Design review of a nanobody against an archaeal DNA-binding protein

The starting design is a 118-residue nanobody that sits against its target, an archaeal DNA-binding protein, using all three CDR loops and part of its framework.

Target sequence: MAEFIPISQVKKMRSGINAKAEVKSKGDPRTVNLKNGGTVDVCDAVIADGETEDDQMKLTLWGDDIKAVNVGDVVVITNGYTNEFKGEVSLTKGKFGQMEVNPQ

Starting nanobody: EVQLVESGGGLVQPGRSLTLSCAASGFTFSLYMMGWYRQAPGKQRELVAAINSGGTYYADSVKGRFTISRDNAKNSIYLQMNSLRPEDTALYYCARVDDNEYIELNVWGQGTQVTVSS

A model of the two together, with the target as the first chain:
């Protein structure tokens, strides 16, 4: 069983991230253009594993994952990664990771 | 400044082996997924292998023949390429992978040429 990294530490990491957190909010989807043509939807959510602001971060949801995740769900990301845009760090599962919703 | 410098490419005969190296600088190496990509003439750049703390990943076309490894103390990754075939001919790039399969965020080296020919 992989150990989960606290959200406060996930913000300092870039790859190989195993995290478990609750979805606290989910923004509106938006459409972005792919570099080779076509489009994909993206949606930002806030996830947390504690009560302080340091215990929460952005989760970026792409495509079909958007509808799979609802406020109140528990998500588990395995081998995820973070990126930074305009000073804001966001977690995503990425090409090499997995996301589970409300694992039993 | 992030720099990725590949070396070890060359001209080899089919069935032979090569080892590619990539030296990295300008970032905290151990935190990032690193990878090898290749681009054959007229083709799109494709992932060959990637490595992070969670493991290794290989394209189906190279599984069993290529091995990626990393040495965090030397800020380097390597690609051992065995049983080379003419279709492995390509420009091979080292990459710091910030992969989002929808938008390109990788940082790339300049590439090293591998040519497999009789």
């Amino acid at each position: 069983m992989a150990e989960f990294i606290p959200i406060s530490q996930v913000k300092k990491m870039r790859s190989g991230i195993n995290a478990k957190a609750e979805v606290k909010s989910k923004g509106d989807p938006r459409t972005v253009n792919l570099k080779n043509g076509g489009t994909v939807d993206v949606c930002d959510a806030v996830i947390a594993d504690g009560e302080t602001e340091d215990d929460q971060m952005k989760l970026t949801l792409w495509g079909d994952d958007i509808k799979a995740v609802n406020v109140g769900d528990v998500v588990v990301i395995t081998n995820g990664y973070t990126n930074e845009f305009k000073g804001e760090v966001s977690l995503t599962k990425g090409k090499f990771g997995q996301m589970e919703v409300n694992p039993q | 400044e992030v720099q990725l410098v590949e070396s070890g490419g060359g001209l080899v005969q089919p069935g032979r082996s090569l080892t590619l190296s990539c030296a990295a600088s300008g970032f905290t190496f151990s935190l990032y997924m690193m990878g090898w990509y290749r681009q054959a003439p007229g083709k799109q750049r494709e992932l060959v292998a990637a490595i992070n703390s969670g493991g290794t990943y290989y394209a189906d076309s190279v599984k069993g023949r290529f091995t990626i490894s990393r040495d965090n103390a030397k800020n380097s990754i390597y690609l051992q390429m065995n049983s080379l075939r003419p279709e492995d001919t390509a420009l091979y790039y080292c990459a710091r992978v910030d992969d989002n399969e929808y938008i390109e965020l990788n940082v790339w080296g300049q590439g090293t040429q591998v040519t497999v020919s009789s």

Every structure and binding outcome here is computed, and none is measured. Residues are numbered sequentially along each chain, not by an antibody scheme, and all mutations are in the binder.

In the binder's CDR1, Leu31 and Tyr32 lie against target Arg14, while Leu31 and Met33 make backbone hydrogen bonds to target Ser15. Binder Met33, Leu47, Ala50 and Tyr57 gather around target Phe96, and Asn52 and Tyr57 of CDR2 hydrogen-bond to target Asn79. In CDR3, Asp99, Asn100 and Tyr102 together cover target Val40, Trp62, Tyr81 and Lys95. Each variant is built on and compared with the reference, meaning the best design so far.

With isoleucine in place of Thr56, binding is expected to increase relative to the starting design. Neither residue at this CDR2 position holds a steady contact with the target, so the contacts do not explain the gain. Ile56 is carried forward.

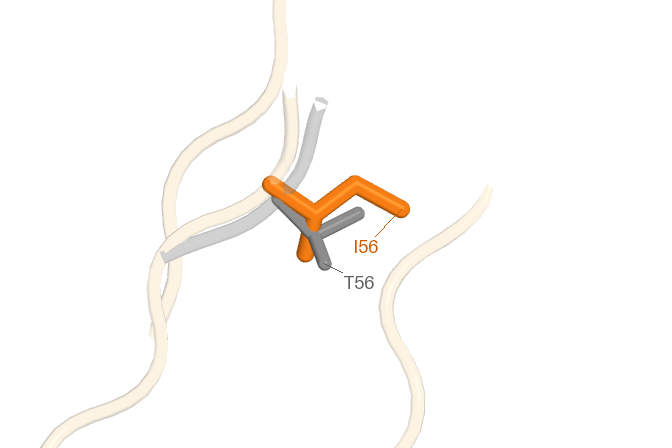
Isoleucine (orange) in place of Thr56 (gray), with no target residue, blue in other close-ups, near enough to draw. In every panel, a dashed line is a polar contact in that particular model; a bond that most other predictions lack is treated as absent in the text.

Histidine in place of Asn52: a far worse binder, by prediction. The asparagine hydrogen-bonds to target Asn79, and with histidine the nanobody can no longer be placed reliably. The bulkier ring probably cannot reproduce the geometry of the small amide. Asn52 stays.

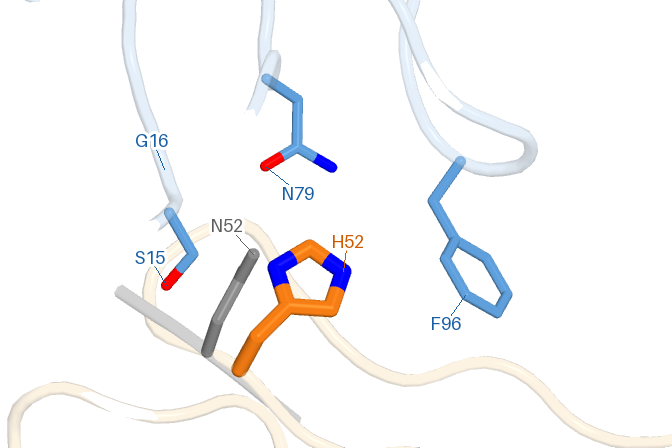
Histidine in place of Asn52, with target Ser15, Gly16, Asn79 and Phe96.

Asparagine in place of Tyr102 is predicted to weaken binding greatly. In the reference this CDR3 tyrosine rests on target Val40 and Trp62, whereas the variant has no dependable pose. A short polar side chain is likely a poor substitute for an aromatic ring on this hydrophobic patch, and the tyrosine is kept.

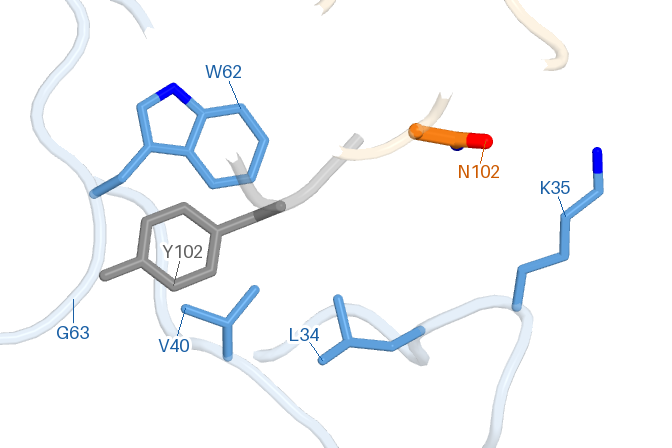
Asparagine in place of Tyr102, laid onto the reference pose, with target Leu34, Val40 and Trp62.

The variant with valine in place of Leu31 is modelled to bind less tightly than the reference. Valine still lies against target Arg14 and keeps the backbone hydrogen bonds to target Ser15, so the contacts offer no clear cause. Leucine's longer reach may cover more of the arginine's aliphatic stem. Leu31 remains.

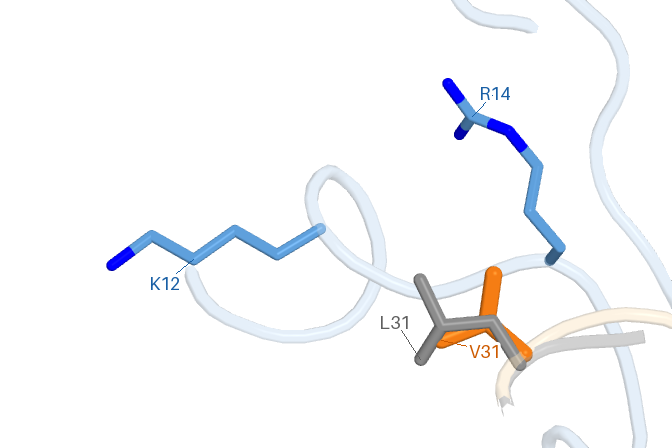
Valine in place of Leu31, with target Lys12 and Arg14.

Taken together, leucine in place of Gly54, proline in place of Asp98 and leucine in place of Asn100 are predicted to give much looser binding. In the reference, Gly54 grazes target Gly16 and Asn79, Asp98 hydrogen-bonds to target Tyr81 and Asn83, and Asn100 leans on target Trp62 and Tyr81. The variant cannot be positioned with confidence and is dropped. Proline removes a hydrogen-bonding side chain and could distort CDR3, but no single mutation can be blamed.

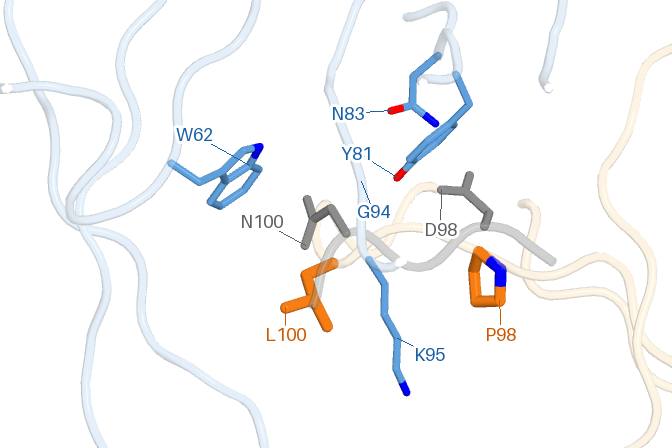
Leucine in place of Asn100 and proline in place of Asp98, laid onto the reference pose, with target Trp62, Tyr81 and Asn83.

My read on aspartate in place of Asn100: a loss in predicted affinity. Packing against target Trp62 and Tyr81 dwindles to glancing contact with those residues and target Asn83. The two side chains are nearly the same size, which suggests that a negative charge is unwelcome beside these aromatic rings. The reference is unchanged.

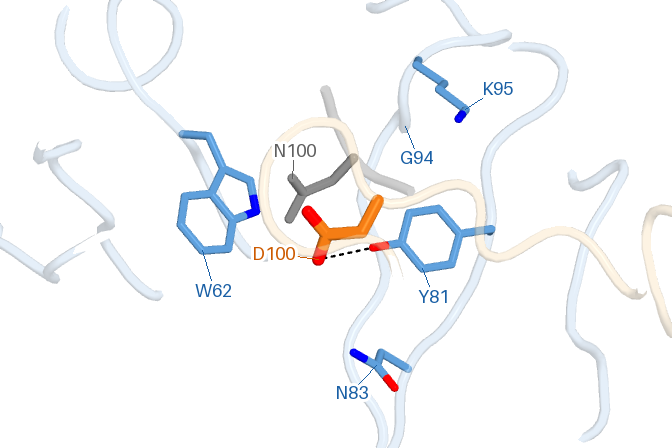
Aspartate in place of Asn100, with target Trp62, Tyr81 and Asn83.

With glutamine in place of Tyr32, binding is expected to decrease sharply. The tyrosine lies against target Arg14, and no trustworthy pose emerges without it. Aromatic rings pair well with arginine's flat, positively charged end, an interaction glutamine probably cannot match. Tyr32 is retained.

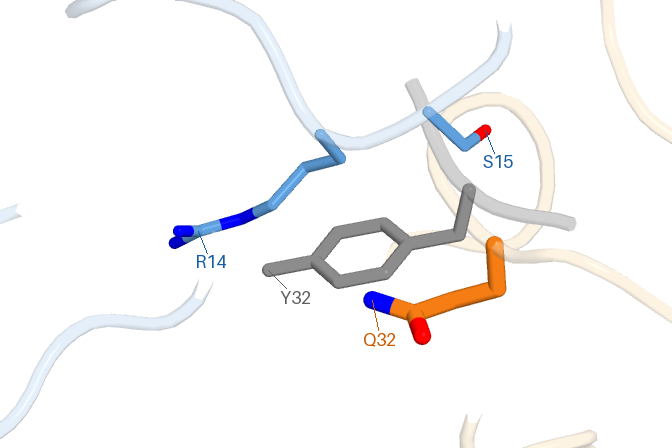
Glutamine in place of Tyr32, with target Arg14 and Ser15.

Glutamine in place of Asn52: a far worse binder in the computed comparison. Glutamine has the same amide group that bonds to target Asn79 in the reference, yet the binder's placement becomes uncertain. Alongside the histidine result, this suggests that side-chain length matters here as well as polarity. Asn52 again stays.

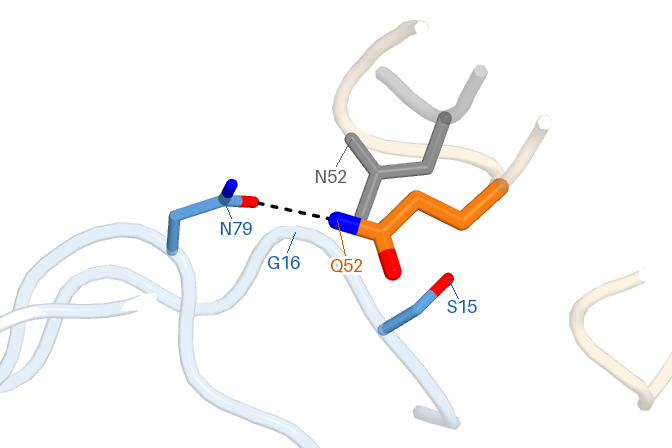
Glutamine in place of Asn52, with target Ser15, Gly16 and Asn79.

Threonine in place of Leu31 is predicted to weaken binding. It still touches target Arg14 and hydrogen-bonds through its backbone to target Ser15, but the bond between the two main chains is gone. Like valine, it is shorter than leucine and may cover the arginine less well. It is not adopted.

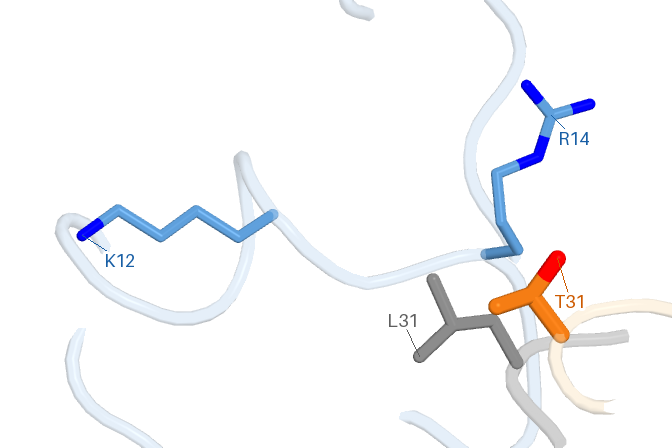
Threonine in place of Leu31, with target Lys12 and Arg14.

The variant with serine in place of Leu31 is modelled to bind less tightly than the reference. Contact with target Arg14 and the backbone bonds to target Ser15 all persist, so a broken hydrogen bond cannot be the common cause at this position. Valine, threonine and serine all offer less nonpolar surface than leucine, which seems the likelier explanation. Leucine is kept.

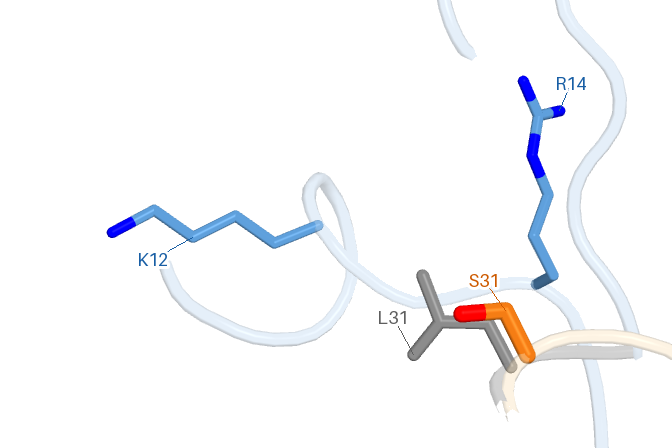
Serine in place of Leu31, with target Lys12 and Arg14.

Taken alone, aspartate in place of Met33 is expected to loosen binding. Methionine touches target Phe96 and makes a backbone bond to target Ser15, while aspartate holds no lasting contact. The pose shifts: binder Leu47 and Ala50 leave Phe96, and Leu31 loses its main-chain bond to Ser15. Binder Arg96 and Asp98 gain salt bridges to target Glu84 and Arg14, respectively, and Asn100 gains a backbone bond to target Lys35. These apparently do not repay the disruption of a hydrophobic cluster, and Met33 stays.

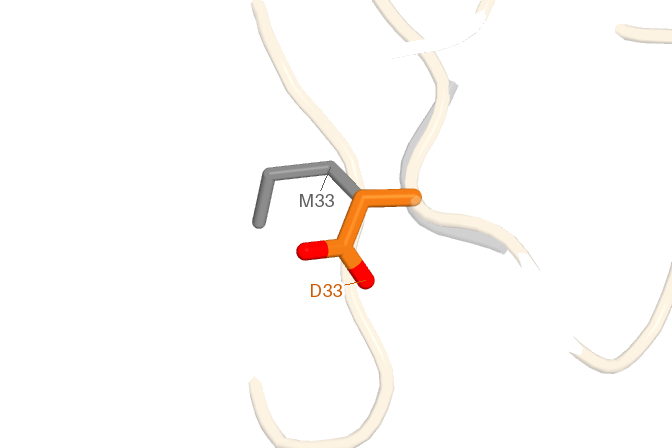
Aspartate in place of Met33, with the old binder laid onto the new pose and no target residue near enough to draw.

My read on glutamate in place of Ser53: lower predicted affinity. The serine brushes target Ser15 and Gly16, whereas glutamate finds no steady partner, and binder Leu31 and Met33 each lose backbone bonding to Ser15. A longer, charged side chain here may unsettle the neighbouring CDR1. The reference stands.

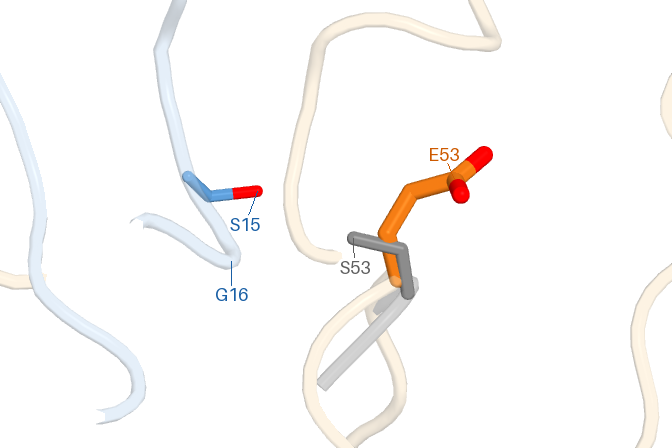
Glutamate in place of Ser53, with target Ser15 and Gly16.

With tyrosine in place of Ser53, arginine in place of Tyr57 and glycine in place of Asp98, binding is expected to fall steeply. In the reference, Ser53 skims target Ser15 and Gly16, Tyr57 rests on target Phe96, and Asp98 bonds to target Tyr81 and Asn83. The variant yields no reliable pose and is set aside. Crowding, lost aromatic packing or lost hydrogen bonds could each contribute.

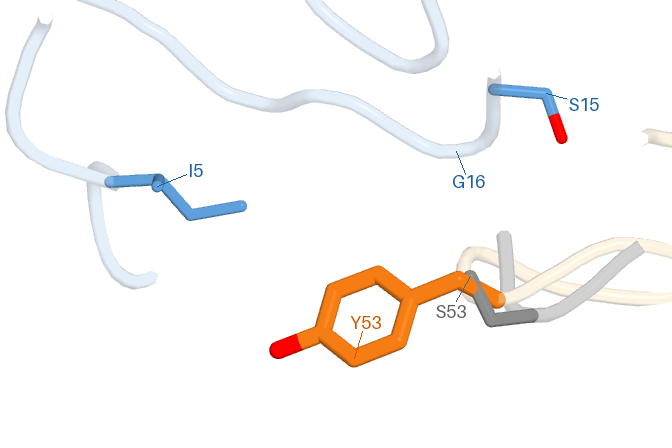
Tyrosine in place of Ser53, with target Ile5, Ser15 and Gly16.

Glutamine in place of Gly54: a far better binder, by prediction. Where glycine only grazes target Gly16 and Asn79, glutamine settles against both. Binder Tyr57 also regains a hydrogen bond to Asn79, although Ala50 loses contact with target Phe96. The new side chain appears to fill unused space on a polar surface suited to its amide. Gln54 joins Ile56 in the reference.

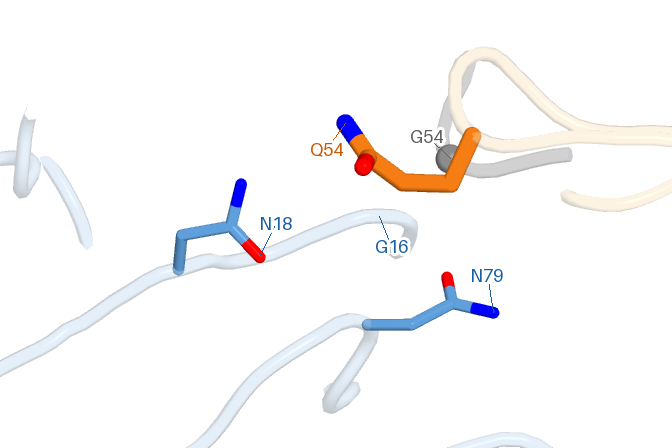
Glutamine in place of Gly54, with target Gly16, Asn18 and Asn79.

The variant with glutamate in place of Asp99, serine in place of Asn100 and aspartate in place of Glu104 is modelled to bind more tightly than the reference. Glu99 keeps the contacts with target Tyr81 and Phe96 and the main-chain bond to target Lys95, leaves target Gly94, and adds a hydrogen bond to target Ser15. Ser100 gives up packing on target Trp62 and bonding to Tyr81, and only skims Tyr81 and Lys95. Asp104 brushes target Lys35 and Lys95, where glutamate had no steady contact, and binder Tyr57 loses its bond to target Asn79. The longer reach of Glu99 is a plausible source of the gain, but no variant isolates it. All three mutations are carried forward.

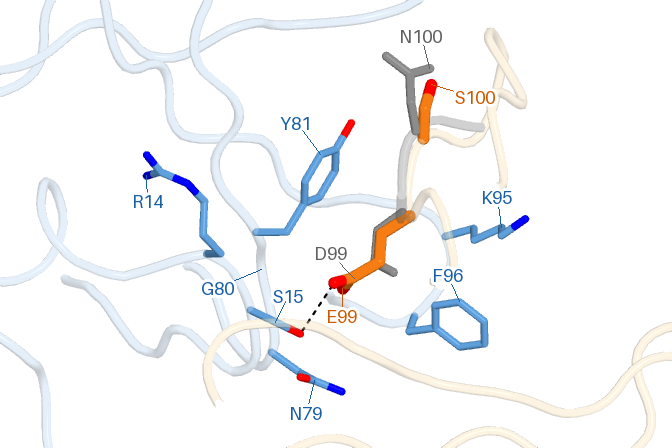
Glutamate in place of Asp99 and serine in place of Asn100, with target Ser15, Tyr81, Lys95 and Phe96.

Taken together, methionine in place of Asn52, valine in place of Ile103 and glycine in place of Asp104 are predicted to give far weaker binding. Met52 lies against target Gly16 and Asn79 but lacks the asparagine's hydrogen bonds to target Ser15 and Asn79. Val103 keeps the contact with target Trp62, and Gly104 loses the light touch on target Lys35 and Lys95. Binder Ser53 gains a bond to the Ser15 backbone, but Leu31 loses its own, and Gln54 comes away from Gly16 and Asn79. Earlier results make position 52 the likeliest cause, though the effects cannot be separated. None of these mutations is kept.

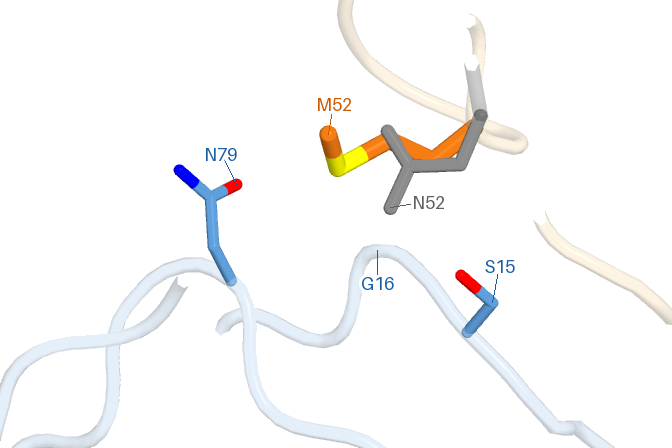
Methionine in place of Asn52, with target Ser15, Gly16 and Asn79.

My read on isoleucine in place of Leu31, aspartate in place of Tyr32 and glycine in place of Tyr102: a large loss in predicted affinity. In the reference, the two CDR1 residues meet target Arg14, and Tyr102 spans target Leu34, Val40 and Trp62. The variant has no credible placement and is discarded. This agrees with the sensitivity of each position when changed alone, without showing which matters most.

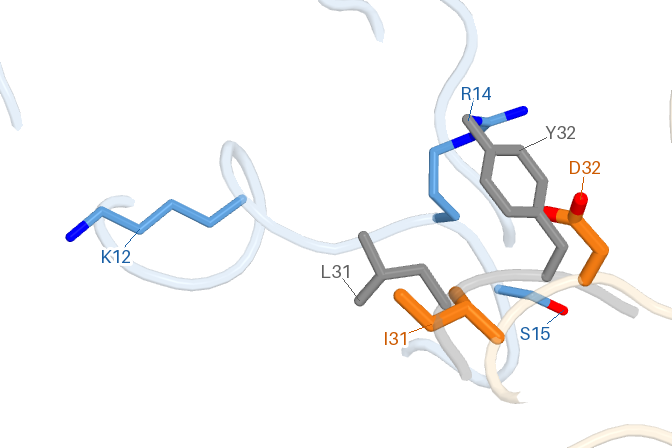
Isoleucine in place of Leu31 and aspartate in place of Tyr32, with target Lys12, Arg14 and Ser15.

The best design overall carries Gln54, Ile56, Glu99, Ser100 and Asp104. It is predicted to bind far better than the starting design, and its interface is modelled with confidence.

Final nanobody: EVQLVESGGGLVQPGRSLTLSCAASGFTFSLYMMGWYRQAPGKQRELVAAINSQGIYYADSVKGRFTISRDNAKNSIYLQMNSLRPEDTALYYCARVDESEYIDLNVWGQGTQVTVSS

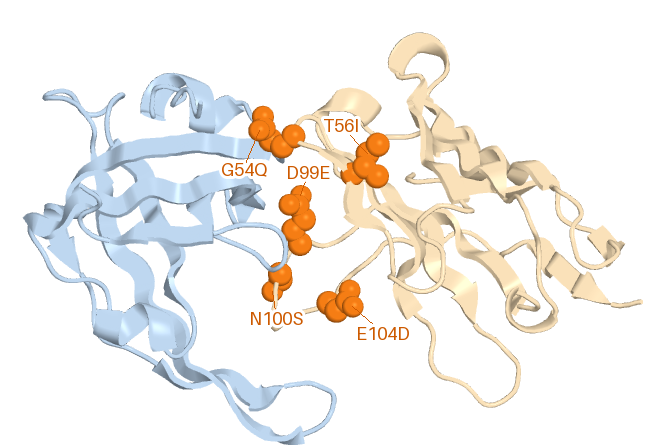
The whole final complex, with the target pale blue, the binder pale orange and the side chains that differ from the start as orange spheres.

The predictions favor a binder that covers two hydrophobic patches with aromatic and aliphatic side chains. Target Phe96 is met by binder Met33, Leu47, Tyr57 and Val97, while the patch around target Trp62 takes Tyr102 and Ile103. At target Arg14, they favor leucine at binder position 31 and an aromatic ring at 32.

On the polar surface, they favor hydrogen-bonding side chains of suitable length. Binder Asn52 bonds to target Ser15 and Asn79, and Gln54 covers target Gly16 and Asn79, also bonding to target Asn18 in the final design. Binder Glu99 reaches Ser15, though it is supported only in combination with Ser100 and Asp104.

The changes to avoid in the binder are larger residues at 52, shorter ones at 31, loss of the ring at 32 or 102, and negative charge at 33, 53 or 100. Replacing Asp98 also calls for caution, although the evidence there comes only from combined mutations.